# Reading a nanobody's interface with an HNH endonuclease

A tryptophan stands out from a mostly helical patch on the target, a bacterial HNH endonuclease, with two tyrosines and several charged side chains nearby. The binder facing this patch is a nanobody.

Target sequence: MPRTKKPLTKSQLGKKLDEAWSLAVKIRAGYKCEVCGKMDTLNSHHIVGRRNRMVRWDLRNGVCVCVKHHKFGIESFHEDPLWAKEWLEDKRWEDYAYLYMAKNQIKKWTLEDMEEQLAKLKKIIDNNLCEGYS

Starting nanobody: QVQLQESGGGLVQAGGSLRLSCAASGTIFSRIGLGWYRQAPGKERELVASINSRGSTVYADSVKGRFTISRDNAKNTVYLQMNSLKPEDTAVYYCAVIGLSGESPFGTEDYWGQGTQVTVSS

Residues are numbered sequentially along each chain, not by an antibody scheme. Every structure and outcome here comes from computed predictions rather than measurement.

## 1. D110S/Y111F

What does D110S/Y111F do to binding?

Result: It greatly weakens predicted binding.

In the starting CDR3, D110 lies against target Y100, forms a salt bridge with K103 and hydrogen-bonds to N104. The backbone of binder Y111 also bonds to target Y100. The mutant cannot be placed reliably, and neither mutation can be blamed alone. The starting design stays.

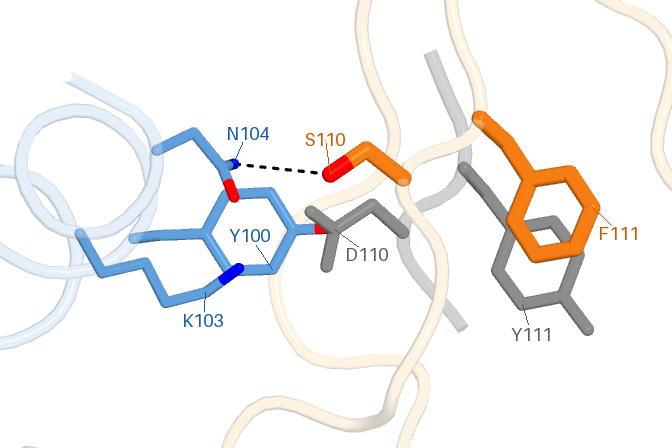
D110S/Y111F near target Y100, K103 and N104, with old side chains gray, new ones orange and target residues blue. The close-ups each come from a single predicted structure, whose polar contacts are dashed; the description keeps to bonds found in a majority of the models.

## 2. P105L

Following P105L, how does the binder compare with the best design so far?

Result: It is predicted to bind better.

P105, in CDR3, rests against target A84, K85 and L88 and makes a backbone hydrogen bond to Y96. Leucine keeps all of these and adds packing against target I47 and Y96. A flexible hydrophobic residue may suit this spot better than proline's ring, even though binder N52 and S53 lose contacts with target E89. P105L is carried forward.

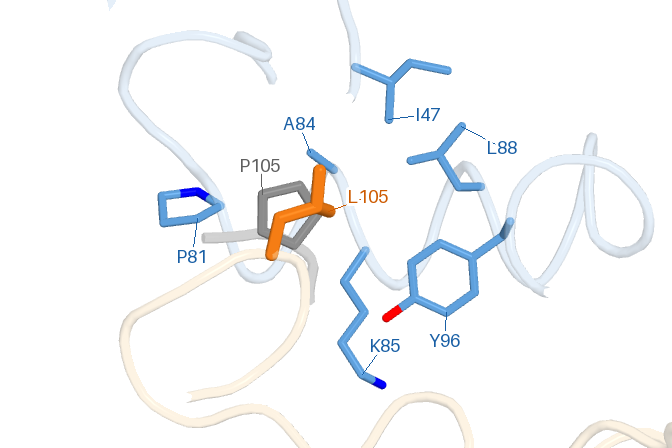
P105L with target I47, P81, A84, K85, L88 and Y96.

## 3. S104P

In which direction does S104P push binding?

Result: Sharply downward, in the prediction.

S104 in CDR3 only grazes target P81, yet the mutant has no dependable placement. Proline restricts the backbone and may prevent the loop shape that presents binder L105 and F106. Serine stays.

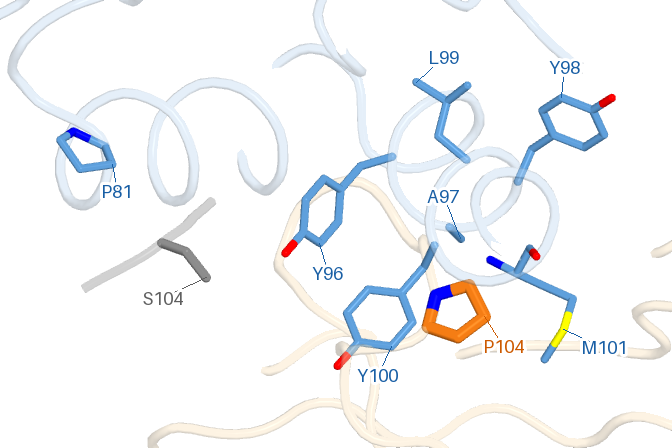
S104P laid onto the earlier design's pose, with target P81 and Y96 through M101.

## 4. N52S

If the best design so far acquires N52S, which way would binding move?

Result: Upward, by the computed comparison.

N52 in CDR2 hydrogen-bonds to the backbone of target E89 and leans on W93. Serine gives up the bond but keeps the tryptophan contact. Binder S56 now meets W93 too, while binder L47 leaves target A97. The smaller side chain perhaps lets CDR2 settle around the tryptophan. N52S is kept.

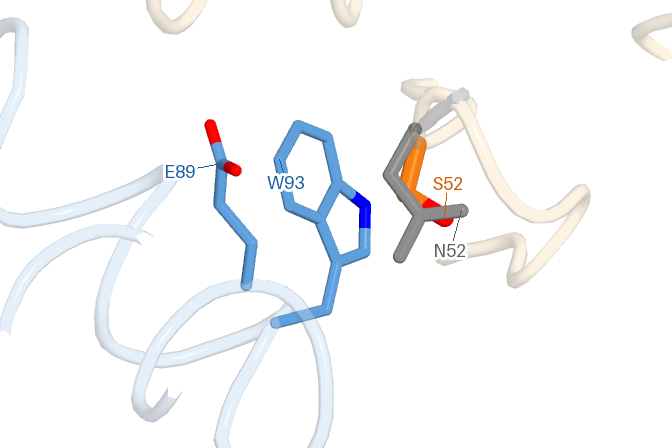
N52S with target E89 and W93.

## 5. I32L

Does I32L alter the binder's affinity for the target?

Result: Yes, predicted affinity falls steeply.

Neither residue at this CDR1 position touches the target consistently, so contacts do not explain the loss. Moving the side chain's branch point might disturb the nanobody's own packing. Isoleucine stays.

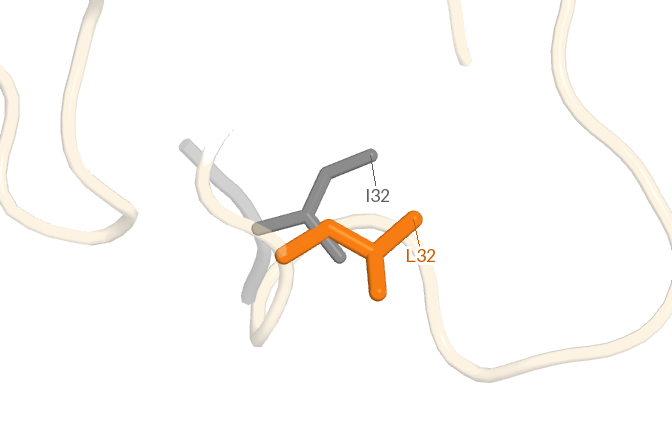
I32L, with no target residue close enough to draw.

## 6. V97T

How does the V97T mutant stack up against the best design so far?

Result: Behind it in predicted binding.

V97 in CDR3 brushes target Y100 and M101, and threonine brushes only Y100. Binder D110 also trades its salt bridge with target K103 for packing on Y100. Threonine resembles valine in shape, so its polar hydroxyl may be the difficulty. Valine stays.

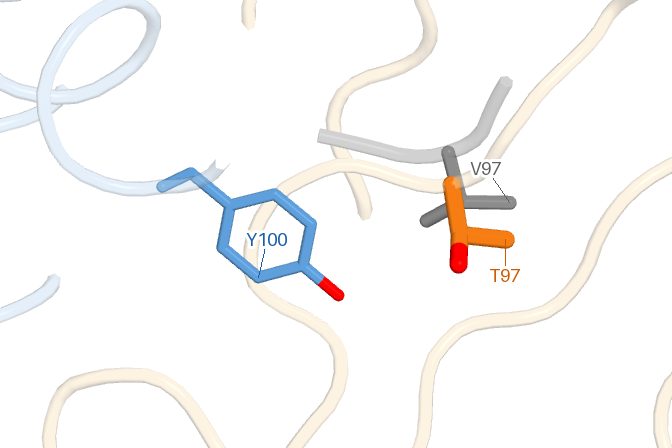
V97T with target Y100.

## 7. L34I

What does L34I do to binding?

Result: Nothing notable; predicted binding holds steady.

This CDR1 position loses a faint contact with target W93. The salt bridge from binder D110 to target K103 disappears here too, at no evident cost, which suggests that it contributes little. The mutation is not kept.

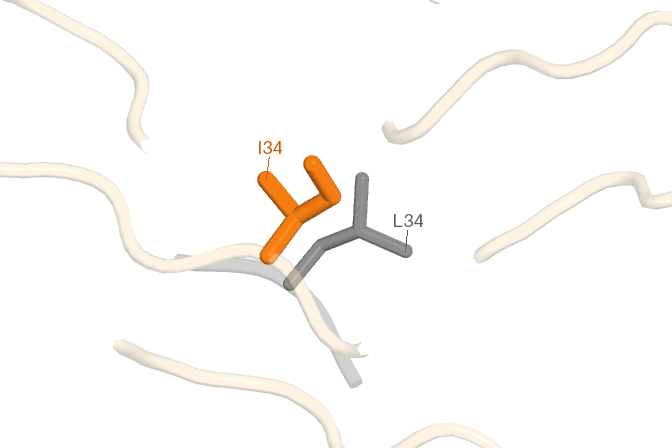
L34I, with no target residue near enough to show.

## 8. R54K/V58A

Following R54K/V58A, how does the binder compare with the best design so far?

Result: Its modelled binding is better.

In CDR2, R54 packs against target D90 and forms a salt bridge with it, whereas lysine makes no lasting contact. Alanine at 58 touches target E94, as valine does. Elsewhere, binder L47 regains target A97, and binder D110 loses its bonds to target K103 and N104. These contacts do not readily explain the gain, and neither mutation is tested alone. Both are carried forward.

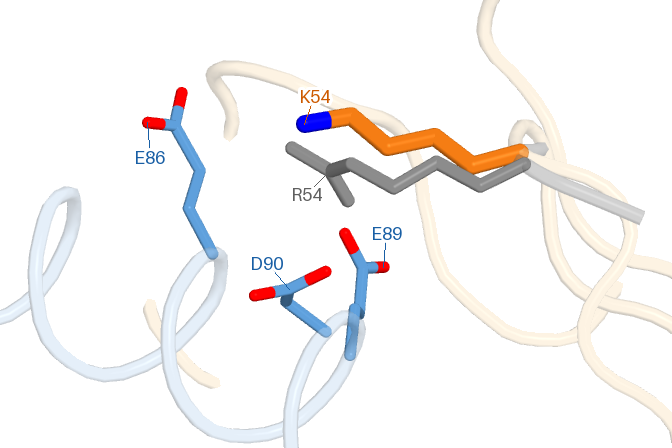
R54K with target E86, E89 and D90.

## 9. I98L

In which direction does I98L push binding?

Result: Downward, as computed.

I98 in CDR3 nestles among target W93, Y96, A97 and Y100. Leucine is equally large and similarly hydrophobic but misses Y96, suggesting that this aromatic cluster is sensitive to shape. Isoleucine stays.

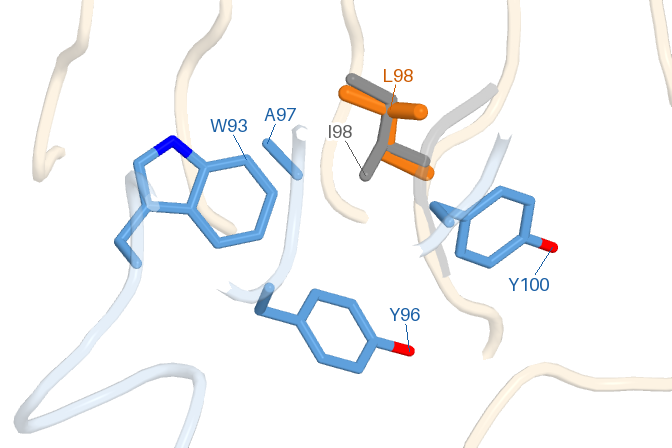
I98L with target W93, Y96, A97 and Y100.

## 10. L105V

If the best design so far acquires L105V, which way would binding move?

Result: Probably nowhere; the prediction stays flat.

Valine exchanges leucine's contacts with target I47, A84 and K85 for one with P81, while the backbone bond to target Y96 survives. The earlier gain at this CDR3 position may therefore owe more to replacing proline with a branched hydrophobic residue than to any single contact. Leucine stays.

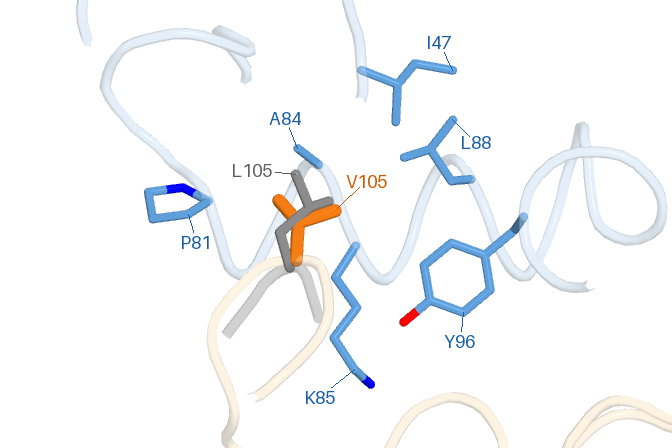
L105V with target I47, P81, A84, K85, L88 and Y96.

## 11. S52I/F106V

Does S52I/F106V alter the binder's affinity for the target?

Result: Yes, affinity is predicted to drop greatly.

S52 in CDR2 touches target W93, and F106 in CDR3 sits in a pocket of target I47, V48, Y96, L99, Y100 and K103. The mutant finds no reliable position. Valine may underfill the pocket, or isoleucine may crowd the tryptophan, but the pair cannot separate these effects. Neither is kept.

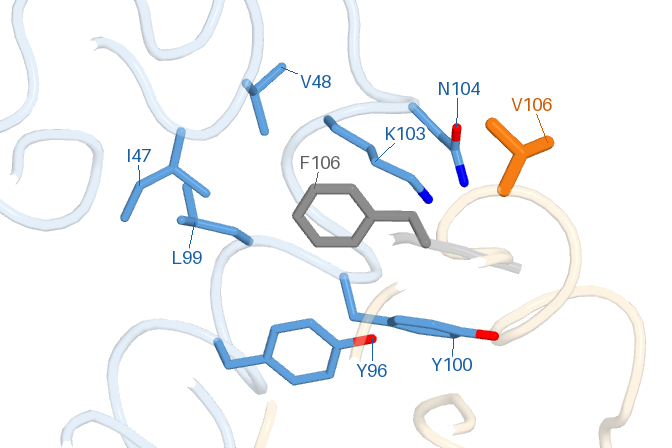
F106V laid onto the earlier design's pose, with target I47, V48, Y96, L99, Y100, K103 and N104.

## 12. I98Y

How does the I98Y mutant stack up against the best design so far?

Result: Far behind it in predicted binding.

Isoleucine fits against target W93, Y96, A97 and Y100, but with tyrosine no convincing complex emerges. A bulky ring with a polar tip probably cannot fit a space where even leucine does worse. Isoleucine stays.

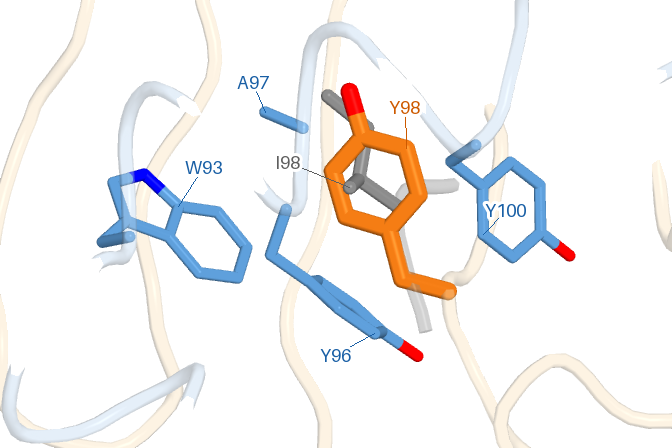
I98Y with target W93, Y96, A97 and Y100.

## 13. V97I

What does V97I do to binding?

Result: Little; computed binding is about the same.

Isoleucine still skims target Y100, though no longer M101. Taken with threonine's result, this suggests that binder position 97 tolerates a little extra bulk better than polarity. Valine stays.

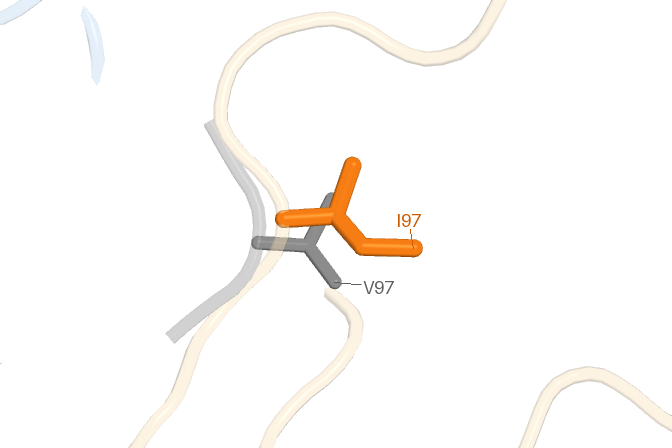
V97I, with no target residue close enough to draw.

## 14. F106K

Following F106K, how does the binder compare with the best design so far?

Result: It is expected to bind worse.

Lysine holds none of phenylalanine's contacts in the target pocket, plausibly because a charged tip is costly to bury among hydrophobic groups and beside target K103. Binder L105 moves onto target Y96, Y100 and K103, perhaps partly compensating, but gives up A84, K85 and its backbone bond to Y96. Phenylalanine stays.

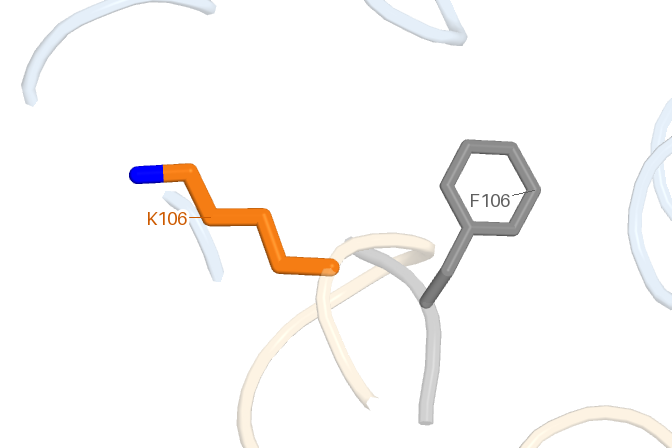
F106K with the old binder laid onto the new pose and no target residue close enough to draw.

## 15. G99A/S104R

In which direction does G99A/S104R push binding?

Result: Far downward, by prediction.

In CDR3, G99 lightly touches target K85, E89, Y96 and Y100, and alanine retains only the tyrosines. Arginine at 104 loses serine's slight contacts with target L82 and K85.

The whole binder shifts. Its Y37 and V97 gain contacts with target Y100, and its L100 meets target Y96. However, binder L100 loses its backbone bond to target K85, and binder L105 leaves target I47 and A84. Added bulk at either position could be reshaping the loop. Neither mutation is kept.

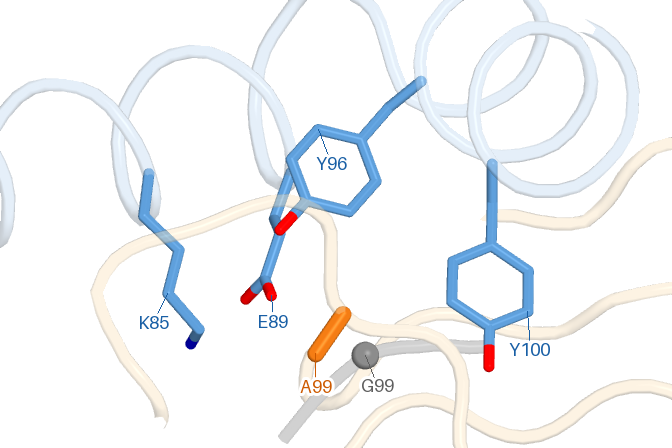
G99A with target K85, E89, Y96 and Y100.

## 16. S56V

If the best design so far acquires S56V, which way would binding move?

Result: Probably nowhere; modelled binding stays level.

Valine preserves this CDR2 position's packing against target W93 and adds a backbone hydrogen bond to it. An extra bond need not help, since it may simply replace one made with water. Serine stays.

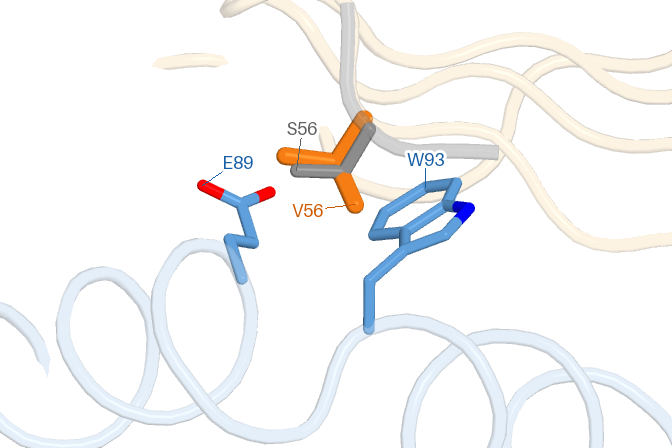
S56V with target E89 and W93.

## What this target wants

The best design overall carries N52S/R54K/V58A/P105L. It is predicted to bind far better than the start, with a confidently modelled interface.

Final nanobody: QVQLQESGGGLVQAGGSLRLSCAASGTIFSRIGLGWYRQAPGKERELVASISSKGSTAYADSVKGRFTISRDNAKNTVYLQMNSLKPEDTAVYYCAVIGLSGESLFGTEDYWGQGTQVTVSS

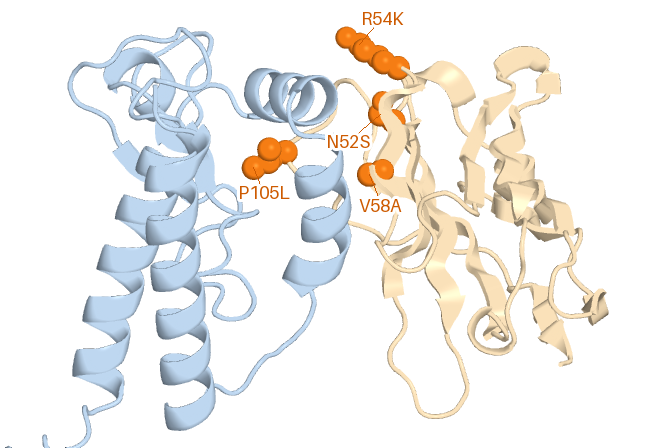
The final complex, with the target pale blue, the binder pale orange and side chains that differ from the start as orange spheres.

The predictions favor a hydrophobic CDR3 with well-matched shapes. Isoleucine at 98 fits among target W93, Y96, A97 and Y100, and phenylalanine at 106 fills the pocket around target I47, V48 and L99. At binder position 105, leucine and valine serve about equally. Backbone hydrogen bonds tie binder L100 to target K85 and binder L105 to target Y96.

In CDR2, the favored design uses small side chains: serines at 50, 52 and 56 surround target W93, with valine also acceptable at 56, and A58 meets target E94. Binder L47 covers target A97, while binder Y37, D110 and W112 gather around target M101. The starting salt bridges appear dispensable.

The predictions argue against leucine or tyrosine at binder position 98, lysine at 106, proline at 104, threonine at 97 and leucine at 32. They also disfavor D110S/Y111F, S52I/F106V and G99A/S104R as pairs. They favor preserving both the hydrophobic anchors and the residues that seem to support the loops, even those that hardly reach the target.